Interviewer: The target is a bacterial HIT domain-containing protein.

Target sequence: MKEAPADNIFGKILRRELPSWEIHSDELSYAFLDIFPQSEGHTLVIPRSYSENILECSTEELAACMATVRRLMPAVRRAMGAGGITVLTNTGIEAGQSVPYLHFHIIPRHGSDKVSLYTPGAMLQEEDARRIQQAIRAELH

Starting binder: MTEFEKIDKKYQKVAAKELKKQGIEVEEDNILLFIQGDIVKAFALDSKKPKVIGEMEFKRSDVDN

Predicted starting complex, target first:
Amino acid sequence: MKEAPADNIFGKILRRELPSWEIHSDELSYAFLDIFPQSEGHTLVIPRSYSENILECSTEELAACMATVRRLMPAVRRAMGAGGITVLTNTGIEAGQSVPYLHFHIIPRHGSDKVSLYTPGAMLQEEDARRIQQAIRAELH
Amino acid sequence: MTEFEKIDKKYQKVAAKELKKQGIEVEEDNILLFIQGDIVKAFALDSKKPKVIGEMEFKRSDVDN
């Protein structure tokens, strides 16, 4: 198990040095309420083994977190009476990551909510698509 | 220490100092930050209950110079 830096807020929550509203706990993952929710019932899932983001997370730890997310999604949806669930994780400050500890968001969705997570952009043009496709594939190893 | 952690610690220190002037005593590492563009929103977390005991905001441009 890799430990978070001593001053990491989610590390402190796992060590019981800061309180949280626990939803689920097992050997590999912990789930608790987001105290600045995007919608009522907004829940966070974190691996117990520290990773700053998904890029540092092992396949095993990632699988454990995703199993917990999948288990909690219907419980959160039913408890909040939500029509759907958004699941996301942010990587880096520019993407809106608030704590440098990997966390998955479970966000209940209602047709009337004010959560702004998707707005369609302009349609992708073929010449840009070919260029972008090639560029991304060239970075795969 | 990652660049994310360096930025986090820098802004936590700024927020703690300002909150202390407002009469709010909080450990720097109990301050949660939300960074959006040039705005940093800082929330001081209580160590015993999951609640906020202080908040403030500042511009990155005023601090990073």
């Amino acid at each position: 198990m890799k430990e978070a830096p001593a001053d990491n807020i989610f590390g402190k929550i796992l060590r019981r040095e800061l309180p949280s509203w626990e939803i689920h706990s097992d050997e590999l993952s912990y789930a608790f309420l987001d105290i600045f929710p995007q919608s009522e019932g907004h829940t966070l899932v974190i691996p117990r083994s520290y990773s700053e983001n998904i890029l540092e997370c092992s396949t095993e730890e990632l699988a454990a977190c995703m199993a917990t997310v999948r288990r909690l999604m219907p419980a959160v949806r039913r408890a909040m009476g939500a029509g759907g669930i958004t699941v996301l994780t942010n990587t880096g400050i520019e993407a809106g990551q608030s704590v440098p500890y990997l966390h998955f968001h479970i966000i209940p969705r209602h047709g009337s909510d004010k959560v702004s997570l998707y707005t369609p952009g302009a349609m992708l043009q073929e010449e840009d698509a070919r260029r972008i496709q090639q560029a991304i594939r060239a970075e795969l190893h | 220490m990652t660049e994310f952690e360096k930025i986090d610690k820098k802004y936590q220190k700024v927020a703690a100092k300002e909150l202390k002037k407002q009469g709010i005593e909080v450990e720097e590492d109990n301050i949660l930050l939300f960074i959006q563009g040039d705005i940093v929103k800082a929330f001081a977390l209580d160590s015993k209950k999951p609640k906020v005991i202080g908040e403030m905001e500042f511009k990155r441009s005023d601090v990073d110079n």

Designer: Nothing here has been measured; the structures and outcomes all come from computational prediction.

Interviewer: If Asn30→His and Ile31→Gly go into the binder together, is the complex more or less stable?

Designer: Far less stable, by prediction, so the starting design stays. The binder's loop residue Asn30 hydrogen-bonds to the target's Lys12 and rests against its Leu18; histidine keeps only the Leu18 contact. Position 31 just grazes the target's Ile9 either way, but glycine may loosen the first strand. Contacts shift elsewhere too, and the two mutations' effects can't be separated.

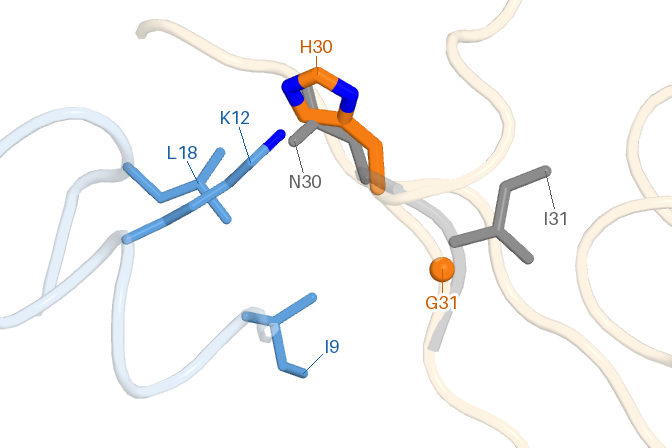
Asn30→His and Ile31→Gly near the target's Ile9, Lys12 and Leu18, with old side chains gray, new ones orange and target residues blue. In every panel, a dashed line is a polar contact in that particular model; the discussion ignores those that don't recur across predictions.

Interviewer: Is binding diminished in the variant with Ile7→Phe and Lys49→Leu?

Designer: Yes, predicted binding is diminished, and neither is kept. In the binder's first helix, Ile7 lies against the target's Ile93. Phenylalanine also reaches the target's Glu52, Gln97 and Pro100, while loop position 49 stays at the fringe of its Pro19. The contacts don't explain the loss, but touching more of the target evidently needn't help.

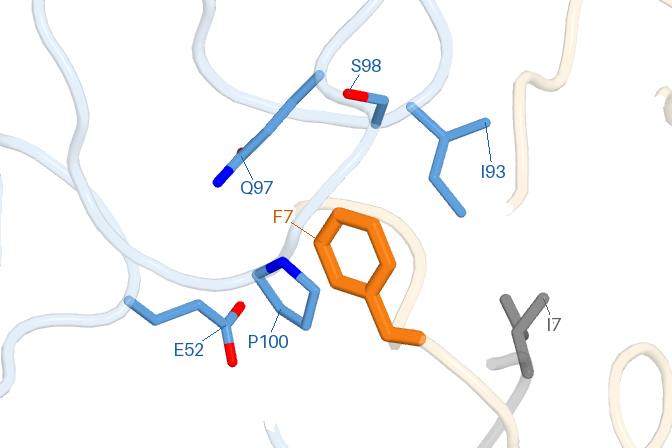
Ile7→Phe near the target's Glu52, Ile93, Gln97 and Pro100, with the old binder laid onto the new pose.

Interviewer: Would Asp46→Asn help or hurt the interaction?

Designer: Neither, really, in the model, so Asp46 stays. Both side chains only brush the target's Leu18 and Pro19 from a binder loop, which suggests that the charge here matters little.

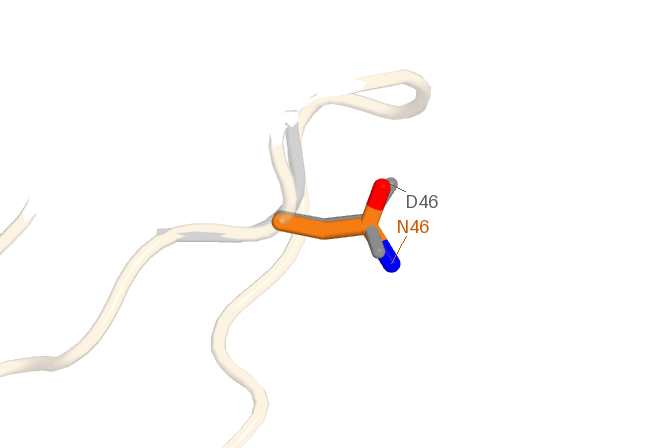
Asp46→Asn, with no target residue close enough to be drawn.

Interviewer: What's the likely effect of Asp29→Ser?

Designer: A predicted gain in binding, making this the best design so far. The binder's loop residue Asp29 forms a salt bridge with the target's Lys12, but also sits against the target's Asp7, another negative charge. Serine still touches Asp7 and holds Lys12 through a hydrogen bond. Relief from that repulsion plausibly outweighs the lost salt bridge.

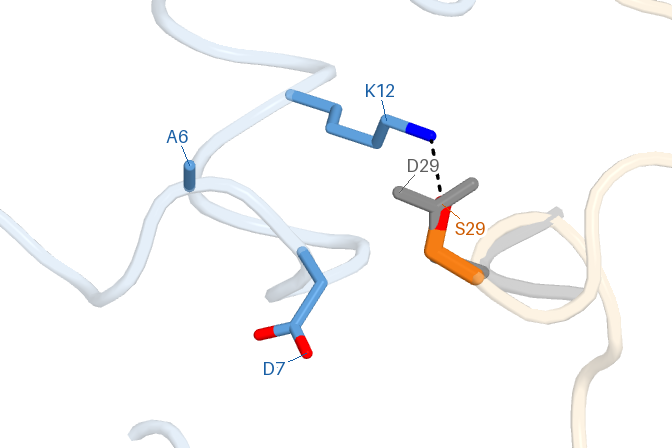
Asp29→Ser beside the target's Ala6, Asp7 and Lys12.

Interviewer: Is Ser47→Pro an upgrade over the best design so far?

Designer: No, it's predicted to be a sideways move and isn't adopted. Proline, like serine, only skims the target's Glu17, Leu18 and Pro19 from this binder loop. The binder's Asn30 slips away from Leu18, at no evident cost.

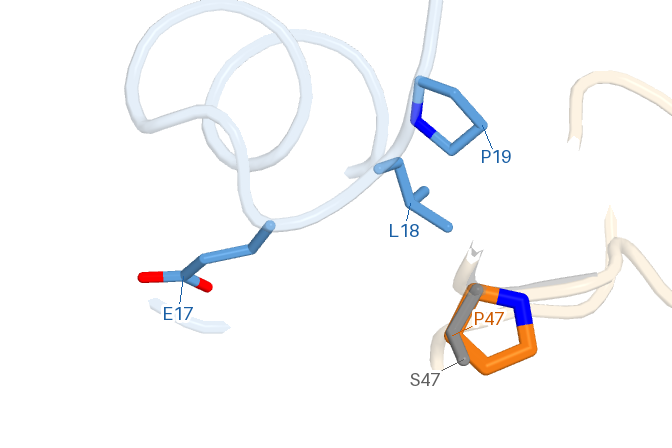
Ser47→Pro near the target's Glu17, Leu18 and Pro19.

Interviewer: Is the Asp8→Glu variant worse at binding than the best design so far?

Designer: No, it's predicted to be better, and it carries forward with Ser29. From the binder's first helix, Asp8 hardly reaches the target's Ser98 and Pro100. Glutamate has the same charge and an extra carbon, and settles against Pro100. That reach may be the benefit, along with glutamate's greater liking for helices. The gain comes even though the binder's Asn30 leaves the target's Leu18.

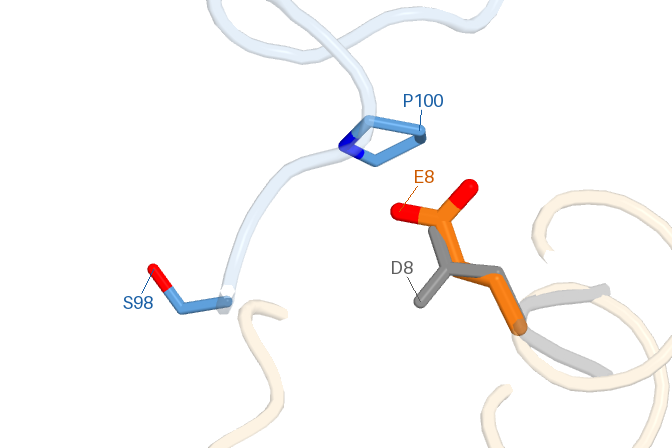
Asp8→Glu near the target's Ser98 and Pro100.

Interviewer: With Leu32→Ile in the binder, is the complex more or less stable?

Designer: About equally stable in the prediction, so Leu32 stays. It sits in the binder's first strand, against the target's hydrophobic Ile9 and Phe36. Isoleucine keeps both and adds the target's Val99, while the binder's Leu45 picks up Phe36. Either shape seems to serve this greasy patch.

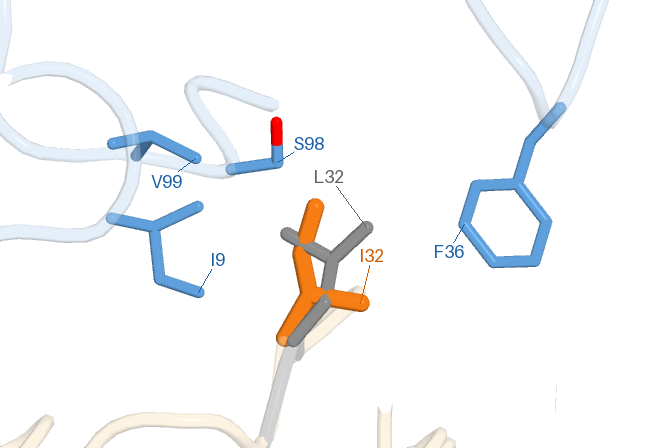
Leu32→Ile among the target's Ile9, Phe36, Ser98 and Val99.

Interviewer: Now that Glu8 is in place, does Ser47→Pro diminish binding?

Designer: No, predicted binding is essentially unchanged, and serine remains. Both residues again have only glancing contact with the target's Glu17, Leu18 and Pro19, so there seems little to gain or lose.

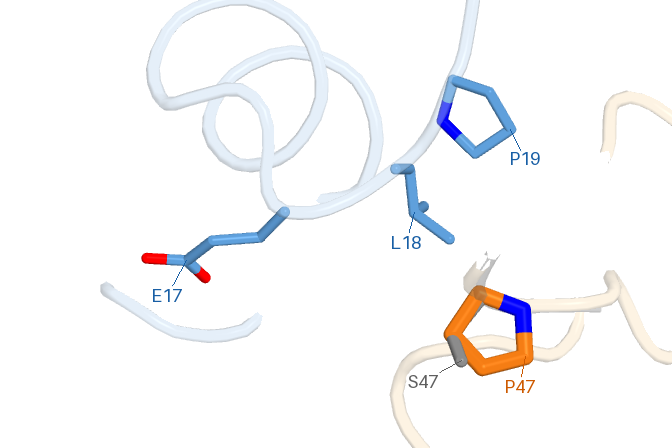
Ser47→Pro alongside the target's Glu17, Leu18 and Pro19.

Interviewer: Would Ser47→Pro together with Val52→Ala help or hurt?

Designer: The pair is predicted to help, and both join the best design so far. Position 47 stays peripheral. The binder's loop residue Val52 presses against the target's Phe36, which alanine scarcely reaches. Meanwhile, the binder's Asn30 regains the target's Leu18, and its Pro50 adds the target's Ser20 to its contacts with Pro19 and Trp21. A smaller residue may let the loop settle more closely. Since proline alone makes no real difference, alanine is the likelier contributor, though they could be cooperating.

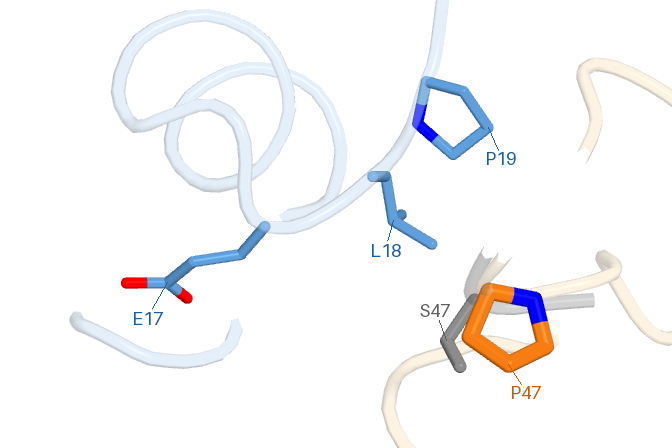
Ser47→Pro, one of the pair, near the target's Glu17, Leu18 and Pro19.

Interviewer: What's the likely effect of Glu8→Lys?

Designer: A predicted loss in binding, so Glu8 stays. Lysine still lies against the target's Pro100, and the binder's Phe4 even gains contact with the target's Glu52. Reach alone therefore seems insufficient. With aspartate also behind glutamate, this position may want both length and negative charge, though the contacts don't show why charge would matter.

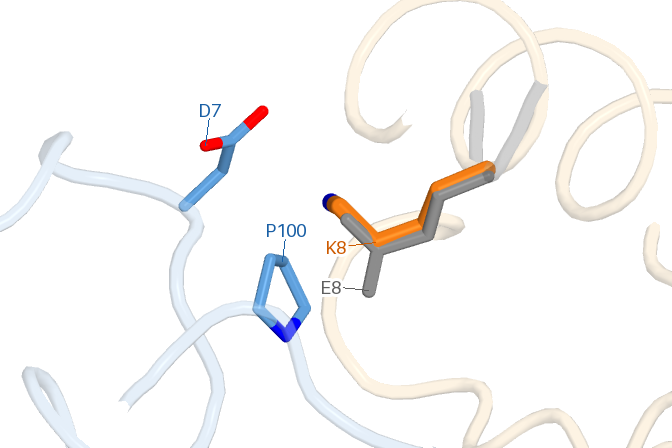
Glu8→Lys near the target's Asp7 and Pro100.

Interviewer: Is Thr2→Ala an upgrade over the best design so far?

Designer: No, it's a predicted downgrade, and Thr2 is retained. Just ahead of the binder's first helix, threonine nestles against the target's Glu52 and hydrogen-bonds to it. Alanine has no hydroxyl and makes no lasting contact with the target, so the loss probably reflects a missing polar anchor.

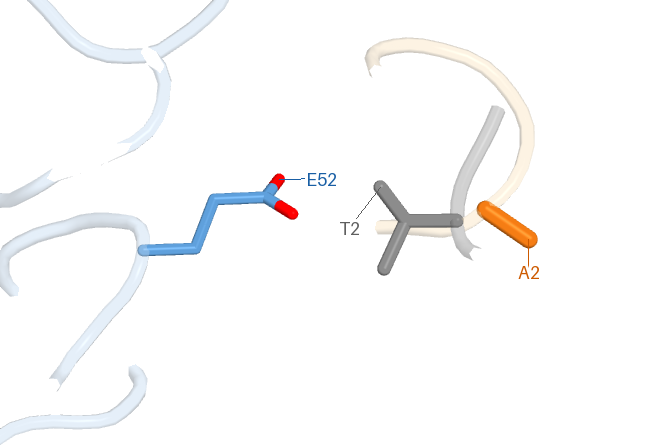
Thr2→Ala beside the target's Glu52.

Interviewer: Is the Arg60→Lys variant worse at binding?

Designer: No, it's equivalent in the model, and arginine stays. In the best design so far, the binder's loop residue Arg60 forms a salt bridge with the target's Glu94. Lysine keeps the charge but has no steady partner on the target. That bridge appears dispensable, perhaps because surface charges are well satisfied by water.

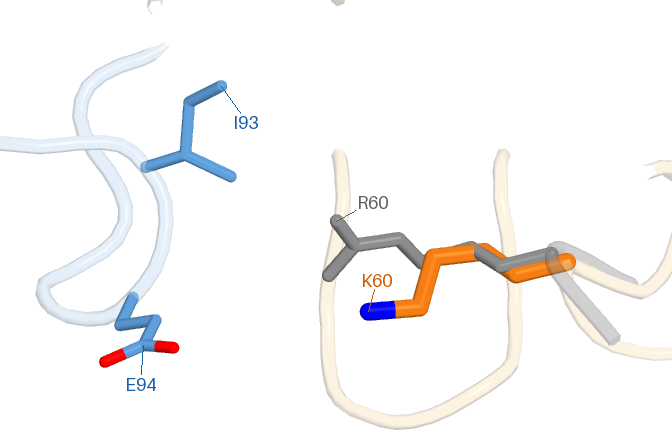
Arg60→Lys near the target's Ile93 and Glu94.

Interviewer: If Pro47→Ser restores the original residue, is the complex more or less stable?

Designer: About equally stable, by prediction, so Pro47 remains. Either residue just brushes the target's Glu17, Leu18 and Pro19. This design does isolate Val52→Ala, though: the advantage survives without proline, which points to the binder's Ala52 as the source of that pair's gain.

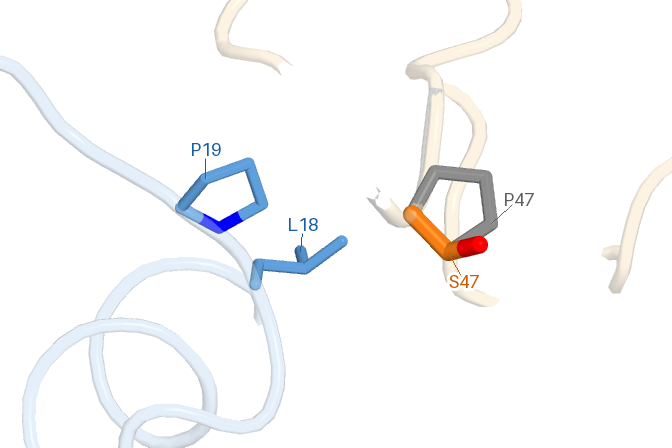
Pro47→Ser near the target's Leu18 and Pro19.

Interviewer: Is binding diminished with Phe4→Glu and Phe43→Ser?

Designer: Yes, predicted binding is greatly diminished, and both phenylalanines stay. In the binder's first helix, Phe4 fits against the target's Gly92, Ile93, Gln97 and Pro100. Glutamate keeps only Ile93 and brings a negative charge close to the target's Glu52. In the binder's second strand, Ser43 still touches the target's Phe36, but without an aromatic ring to lay against it. The binder's Phe34 also loses the target's Ser98, while its Glu5 gains the target's Tyr50 and Pro100. Lost hydrophobic surface and added repulsion are plausible causes, but neither mutation can be singled out.

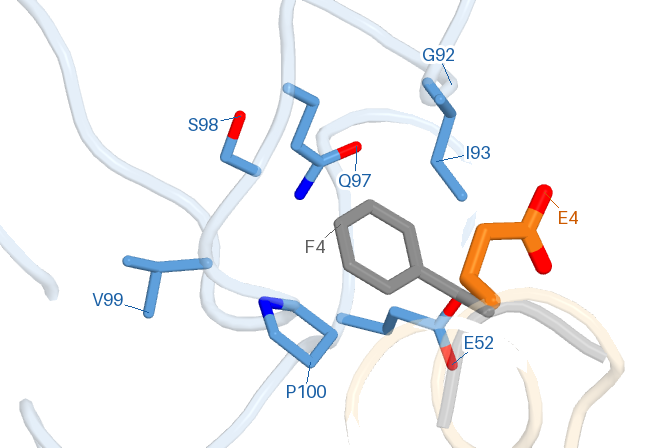
Phe4→Glu among the target's Glu52, Gly92, Ile93, Gln97 and Pro100.

Interviewer: With Ala52 present, would Leu32→Ile help or hurt?

Designer: Neither, according to the prediction, so leucine stays. Isoleucine again adds the target's Val99 to Ile9 and Phe36, and the binder's Leu45 and Ala52 both close in on Phe36. The extra contacts bring no clear benefit, perhaps because this patch is already well covered.

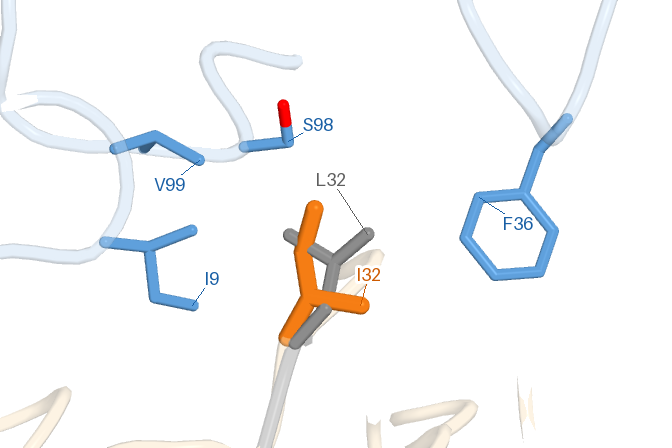
Leu32→Ile beside the target's Ile9, Phe36, Ser98 and Val99.

Interviewer: What's the likely effect of Ile7→Phe with Lys51→Glu?

Designer: A predicted loss in binding, so neither is kept. This time phenylalanine touches only the target's Ile93, just as isoleucine does, and the binder's loop position 51 grazes the target's Ile35 with either charge. The contacts offer no explanation. Both designs containing Phe7 fare worse, which casts suspicion on the larger ring, but each also removes a lysine.

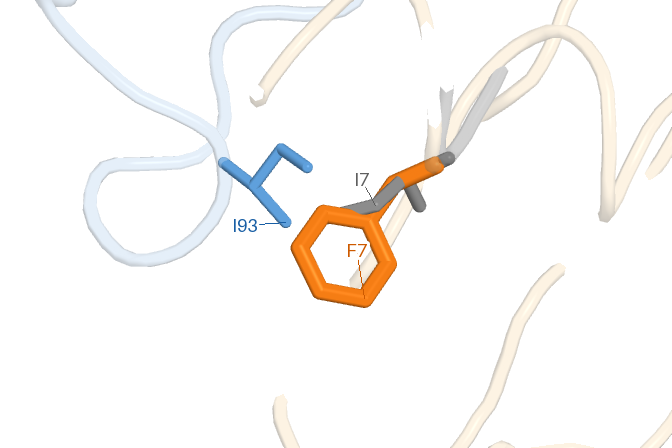
Ile7→Phe beside the target's Ile93.

Interviewer: Which design comes out best overall?

Designer: The one carrying Asp8→Glu, Asp29→Ser, Ser47→Pro and Val52→Ala. It is predicted to bind far better than the starting design, and its interface is modelled with confidence.

Final binder: MTEFEKIEKKYQKVAAKELKKQGIEVEESNILLFIQGDIVKAFALDPKKPKAIGEMEFKRSDVDN

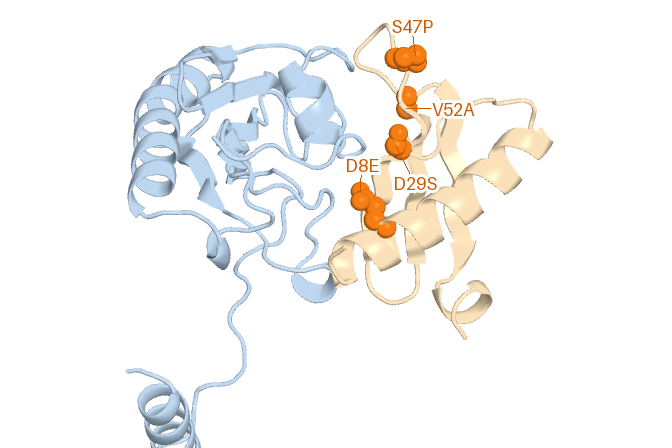
The whole final complex, with the target pale blue, the binder pale orange and side chains that differ from the start as orange spheres.

Interviewer: What does this target want from a binder?

Designer: The predictions favor hydrophobic cover in two areas. The binder's Phe4 and Ile7 meet the target around Ile93, with Phe4 extending to Pro100. The binder's Leu32, Phe34, Phe43 and Leu45 cover the target's Ile9 and Phe36, and isoleucine serves equally at 32. Nearby, small alanine is preferred to valine at binder position 52, with Pro50 lying along the target's Pro19 to Trp21.

Around those areas, they favor well-matched polar residues on the binder: Thr2 to hydrogen-bond with the target's Glu52, glutamate at 8 to reach its Pro100, and neutral Ser29 and Asn30 to hold its Lys12. Binder positions 46, 47 and 60 tolerate the substitutions tried.

They argue against an acid at binder position 29, beside the target's Asp7, as well as lysine at 8 and alanine at 2. On the evidence of paired mutations only, they also discourage polar replacements for Phe4 and Phe43, histidine and glycine at 30 and 31, and phenylalanine at 7.